Biochemist: The target is an Acidithiobacillus protein containing a 4'-phosphopantetheinyl transferase domain. The site spans loops, helices and a little strand, and the binder is a nanobody, numbered sequentially.

Target: MPTLRPLQPMMLIGYDMQSLKEFKRKTALTRSLSVFTRQELNFCECRASAASSLAGIFCAKEAFIKAISSMHSTPAFMFTDIDVQHEPNGRPYLAIRSAISVFMSDQCLAADLSITHTADIAGAIVIVANKVMSNG

Starting binder: QVQLQESGGGLVQAGGSLRLSCAASGSITDGNTMGWYRQAPGKQREFVAISPLGRIYYAGSVKGRFTISRDNAKNTVYLQMNSLEPEDTAVYYCNVYVDEKSYWGQGTQVTVSA

This is the structural model for those sequences.
Amino acid sequence: MPTLRPLQPMMLIGYDMQSLKEFKRKTALTRSLSVFTRQELNFCECRASAASSLAGIFCAKEAFIKAISSMHSTPAFMFTDIDVQHEPNGRPYLAIRSAISVFMSDQCLAADLSITHTADIAGAIVIVANKVMSNG
Amino acid sequence: QVQLQESGGGLVQAGGSLRLSCAASGSITDGNTMGWYRQAPGKQREFVAISPLGRIYYAGSVKGRFTISRDNAKNTVYLQMNSLEPEDTAVYYCNVYVDEKSYWGQGTQVTVSA
């Protein structure tokens, strides 16, 4: 049972941008199950521009990795352990899995993200920060 | 279906350098993620460096000292390790993720003496 004092406040930010032209040139990678989960691929196949949607998801994974990589030590993870899901209203969120999920829970960390893209660029920002205890 | 063989480990003095190699057999494409991980005795295996989709990411503890590179013609990934510290002592593993499966090599021991 944990008896330790709460960790020091922490806020980590990751940011990534990806040229859609460059991303599309890597066609062997746009449906890669080494990077994307089946759920992510299925979500993007129903969209008008699947490659653009996948580029946004890739940026989100990269932004998360950049945020968490600033910590001294990070457990082993696969890109598919960083699973970008969508609420019914279309809002994206991170479903973190496996050892990295346990690591985040042990550190009392939560992540949030925003994804955007234009005709030419996909981008994402991720914030990883300590969970705030409710007043409840 | 995929076999990985790490090499290049050994004993080195602090401040020294080593270059690890990971040769893959089987069907590997540019779309597959390859990377390096390490595990010290009594510790969890940790991320060191990966190179998905032409991007490169390093763990904070090795950034600036280690460099990953890839030779697609030889299906080989390299890890150049400079300014080695005793805390880098671990078994280093190569990994590739193909068709929803992770494949790991047997590892190569790196020992950095003070």

Structural biologist: All the structures and outcomes here are model predictions, untested by experiment.

Biochemist: Does K to D at position 101 make this a better binder?

Structural biologist: No, it is predicted to be worse. This CDR3 lysine has no stable target contact, yet reversing its charge leaves the binder without a reliable pose. The contacts don't explain why.

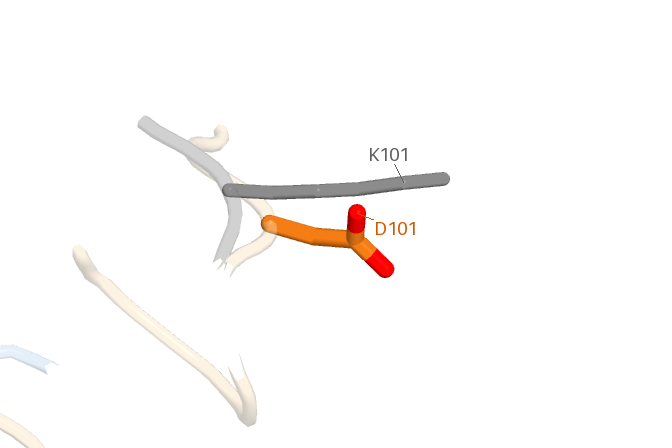
Position 101, K to D, has no target residue nearby; close-ups show old side chains gray, new ones orange and target residues blue. Here and below, any dashes link polar atoms that lie close in one sampled model; the text counts only contacts that most of the models share.

Biochemist: Imagine the start with G to I at position 31, N to Q at 32 and R to K at 55. How does affinity compare?

Structural biologist: Predicted affinity is lower. In CDR1, position 31 loses its backbone hydrogen bond to target S34, while Q32 meets target L29. In CDR2, K55 keeps arginine's salt bridges to target D16 and E62 but leaves F58. Either loss could matter.

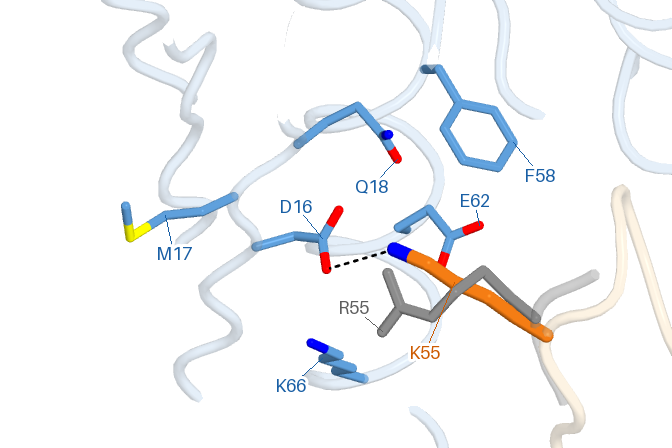
R to K at position 55, with target D16, F58, E62 and K66.

Biochemist: How would G to P at position 31, L to I at 53, Y to E at 57 and S to V at 102 change the interaction?

Structural biologist: They would weaken it greatly in the model, which finds no dependable pose. Binder L53 normally rests on target V35 and F58, and Y57 hydrogen-bonds to target E62. Glutamate might repel that acid, though no mutation is isolated.

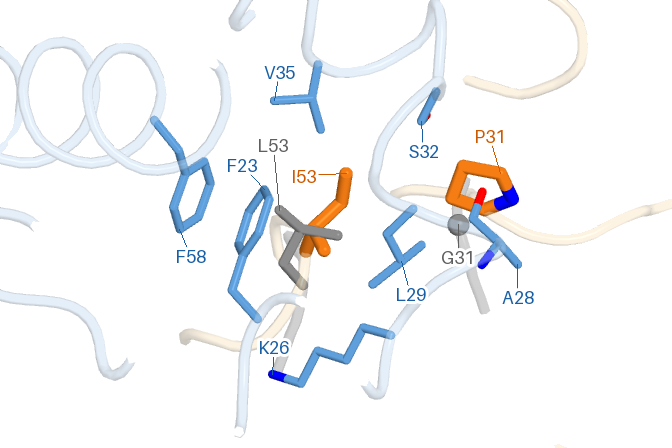
L to I at 53 and G to P at 31, overlaid on the earlier pose near target L29, V35 and F58.

Biochemist: How is binding affected by D to S at position 30?

Structural biologist: Negatively, the prediction says. This CDR1 aspartate has no lasting contact and serine only grazes target L29, so the cause is unclear.

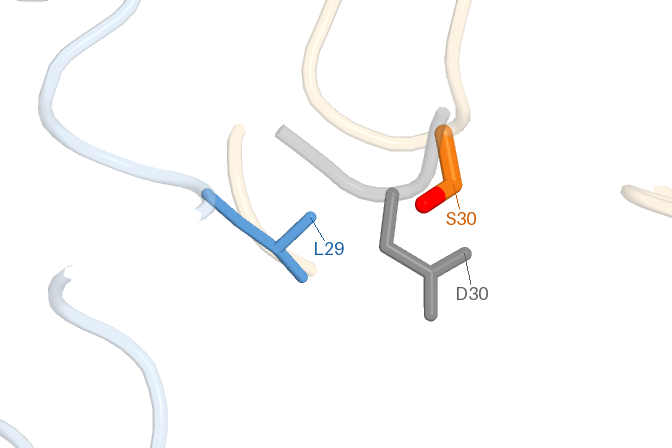
D to S at position 30, beside target L29.

Biochemist: Are T to S at position 33, N to K at 95 and Y to W at 97 bad news for binding?

Structural biologist: Yes, predicted binding suffers badly, and the pose becomes uncertain. Binder T33 ordinarily bonds to target S34 through a backbone hydrogen bond, while N95 and Y97 in CDR3 lie against target M78. Added charge or bulk may fit poorly beside that methionine.

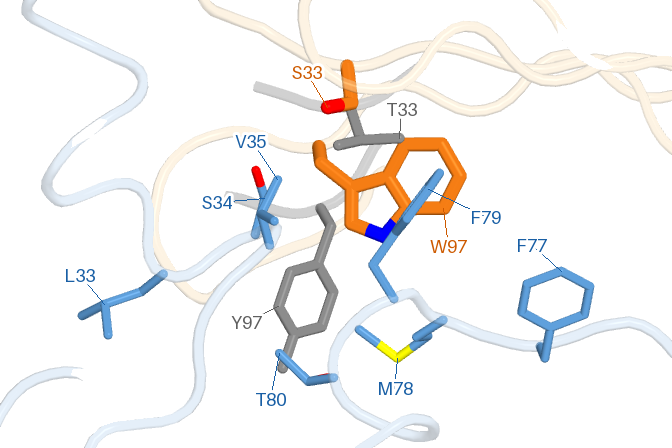
Y to W at 97 and T to S at 33, near target L33, S34 and M78.

Biochemist: Does N to S at position 32 make the association less stable?

Structural biologist: No, it is predicted to become more stable, and this design replaces the start as the running best. Both side chains merely brush target S34, leaving the gain unexplained.

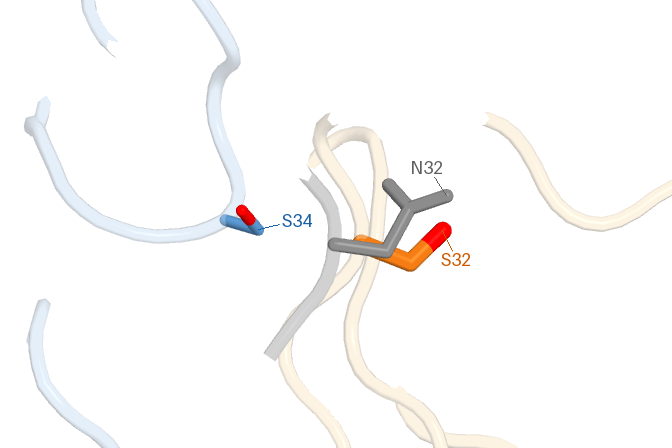
N to S at position 32, beside target S34.

Biochemist: Do P to L at position 52, L to F at 53 and G to D at 54 improve the binder?

Structural biologist: Yes, by a large predicted margin, making this the running best. Proline reaches only target F79, whereas leucine also contacts V35 and F58. Binder F53 leaves those two to lie against target A28 and L29, and D54 forms a salt bridge with target K26. Better coverage of the hydrophobic patch plausibly outweighs losses such as binder R55's bridge to target D16, but the mutations share the credit.

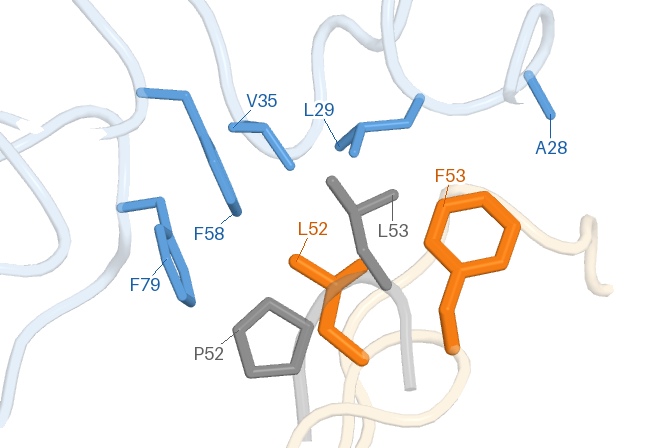
L to F at 53 and P to L at 52, with the old binder overlaid on the new pose near target L29, V35, F58 and F79.

Biochemist: Take the running best with L to F at position 52, R to K at 55, Y to D at 57 and S to T at 102. How does affinity compare?

Structural biologist: It is expected to be much lower, with no trustworthy pose. Phenylalanine may crowd leucine's place, and binder R55 and Y57, both partners of target E62, are replaced together, one by a like charge.

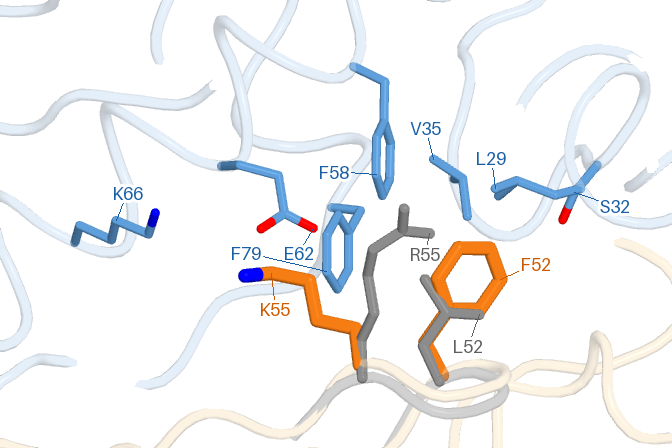
L to F at 52 and R to K at 55, overlaid on the earlier pose near target V35, F58, E62 and F79.

Biochemist: How would S to N at position 32, T to P at 33, Y to H at 57 and Y to N at 97 change the interaction?

Structural biologist: They would strengthen it in the model, and all carry forward into the running best. Binder P33 extends threonine's contact with target F79 to S34 and V35. Binder H57 keeps the hydrogen bond to target E62 and settles against I65 and K66. Binder N97 gives up tyrosine's hydrogen bonds, and N32 still skims target S34. Closer packing may explain the net gain.

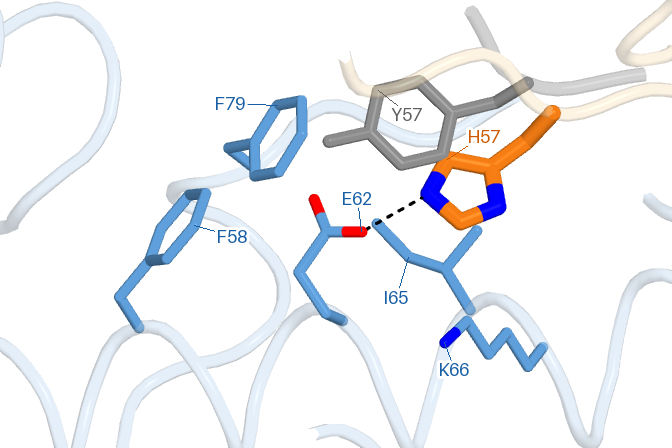
Y to H at position 57, near target E62, I65 and K66.

Biochemist: How is binding affected by D to T at position 54?

Structural biologist: Predicted binding hardly changes, so D54 stays. Threonine loses the salt bridge to target K26, suggesting that the pair adds little, perhaps because water competes for both charges.

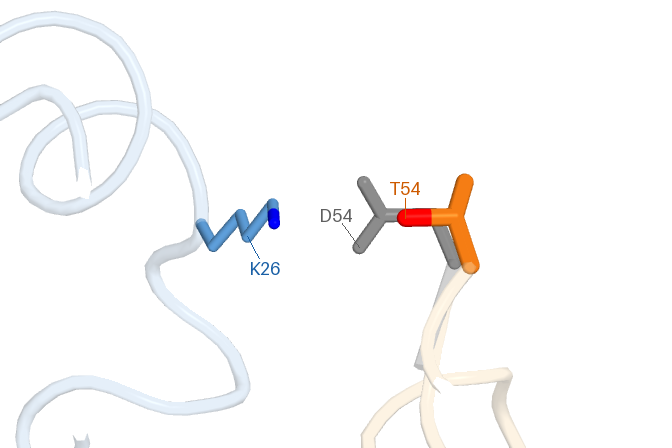
D to T at position 54, beside target K26.

Biochemist: Is L to K at position 52 bad news?

Structural biologist: Yes, predicted binding drops sharply. Lysine still contacts target V35, F58 and F79, and even gains a salt bridge to E62. Stripping water from a charge among hydrophobic residues probably costs more than that bridge repays. Contacts shift elsewhere too, with binder R45 losing its backbone hydrogen bond to target A76.

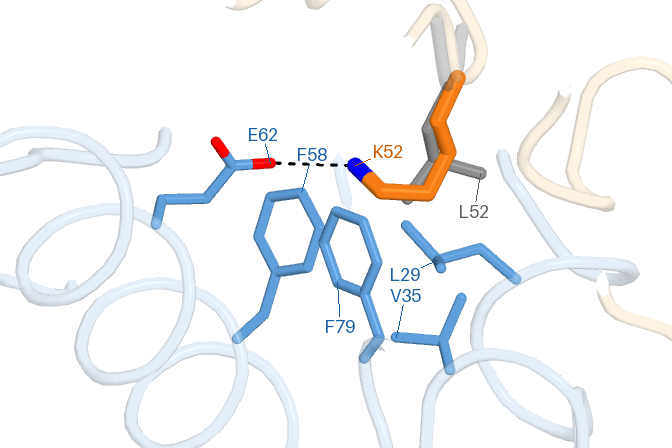
L to K at position 52, among target V35, F58, E62 and F79.

Biochemist: Does N to Q at position 32 destabilize the association?

Structural biologist: No, computed stability is about the same, and N32 stays. The longer amide makes equally slight contact with target S34.

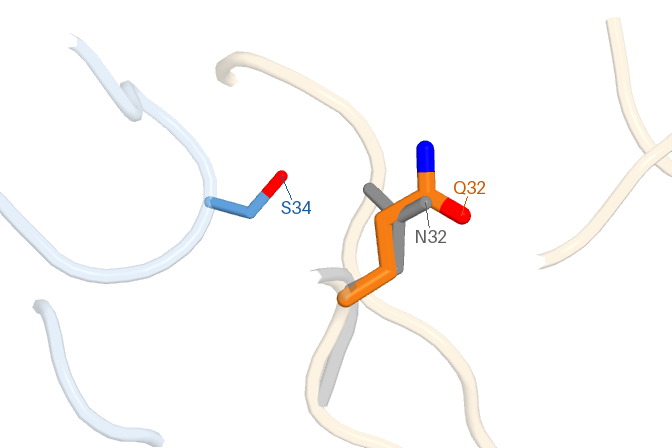
N to Q at position 32, beside target S34.

Biochemist: Do N to Q at position 32, L to D at 52, F to Y at 53 and Y to R at 58 make a better binder?

Structural biologist: No, the model rates it worse. Binder Q32 gains a hydrogen bond to target S34, Y53 trades target K26 for V35, and position 58 stays peripheral. Binder D52 is my main suspect, since it abandons target V35 and F58 and puts negative charge near E62.

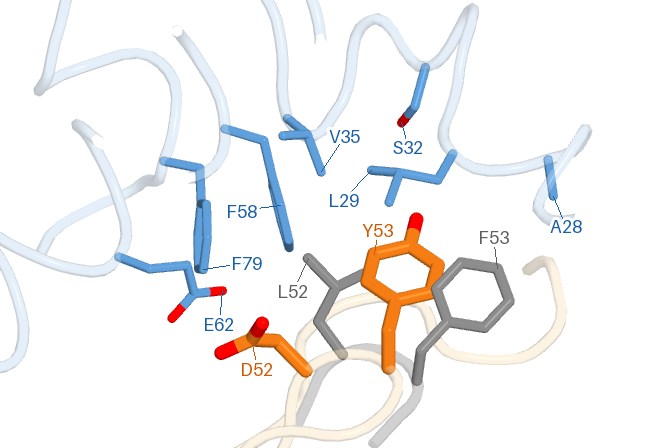
L to D at 52 and F to Y at 53, near target L29, V35, E62 and F79.

Biochemist: Picture G to S at position 31, L to V at 52, R to G at 55 and H to D at 57. How does affinity compare with the running best?

Structural biologist: Predicted affinity is far lower, and no convincing pose emerges. Glycine removes arginine's salt bridges to target D16 and E62 and its hydrogen bonds to M17 and Q18. Valine has less reach than leucine, and aspartate may repel target E62. Any could contribute.

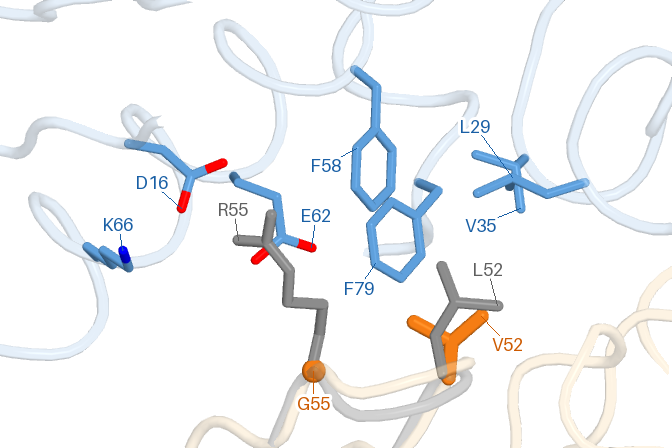
R to G at 55 and L to V at 52, overlaid on the earlier pose near target D16, F58, E62 and F79.

Biochemist: How would G to N at position 31, L to Y at 52 and F to G at 53 change the interaction?

Structural biologist: They would weaken it, by prediction. Binder Y52 keeps leucine's partners and hydrogen-bonds to target E62, while N31 reaches target L29. But G53 forfeits the ring's contacts with target K26 and L29, which may outweigh those gains.

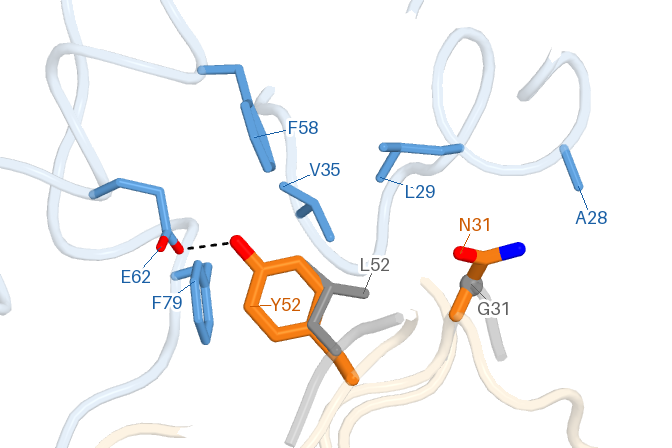
L to Y at 52 and G to N at 31, near target L29, F58, E62 and F79.

Biochemist: Which design is best overall?

Structural biologist: The one with P33, L52, F53, D54, H57 and N97, predicted to bind far better than the start, with a confidently modelled interface.

Final binder: QVQLQESGGGLVQAGGSLRLSCAASGSITDGNPMGWYRQAPGKQREFVAISLFDRIHYAGSVKGRFTISRDNAKNTVYLQMNSLEPEDTAVYYCNVNVDEKSYWGQGTQVTVSA

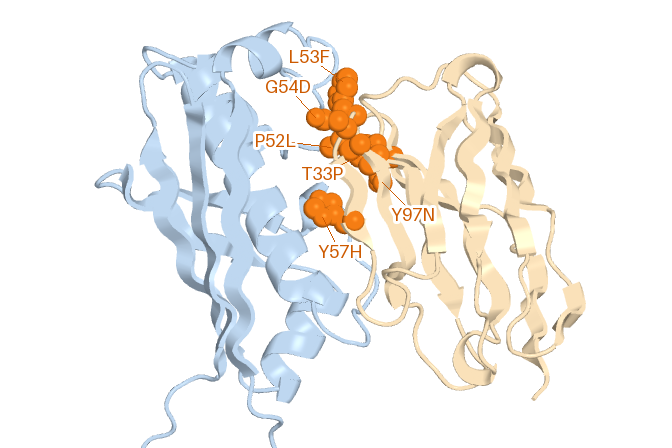
The final complex, with target pale blue, binder pale orange and mutated side chains as orange spheres.

Biochemist: So what does this target want?

Structural biologist: The predictions favor a hydrophobic center with polar partners beside it. Binder L52 covers target V35, F58 and F79, flanked by P33 and F53. Binder R55 pairs with target D16 and E62, and position 57 offers E62 a hydrogen bond from histidine or tyrosine. The unchanged framework, including Y37, R45, F47, S61 and W104, holds the target loop from H72 to M78, while binder E100 pairs with target R38.

Positions 32 and 54 tolerate some polar swaps. The predictions argue against charge at 52, even when it makes a salt bridge, and for keeping D30 and K101 despite their lack of steady contacts. Less certainly, since these mutations come in groups, they disfavor acids at 57, replacing G31 or R55, and removing the side chain at 53.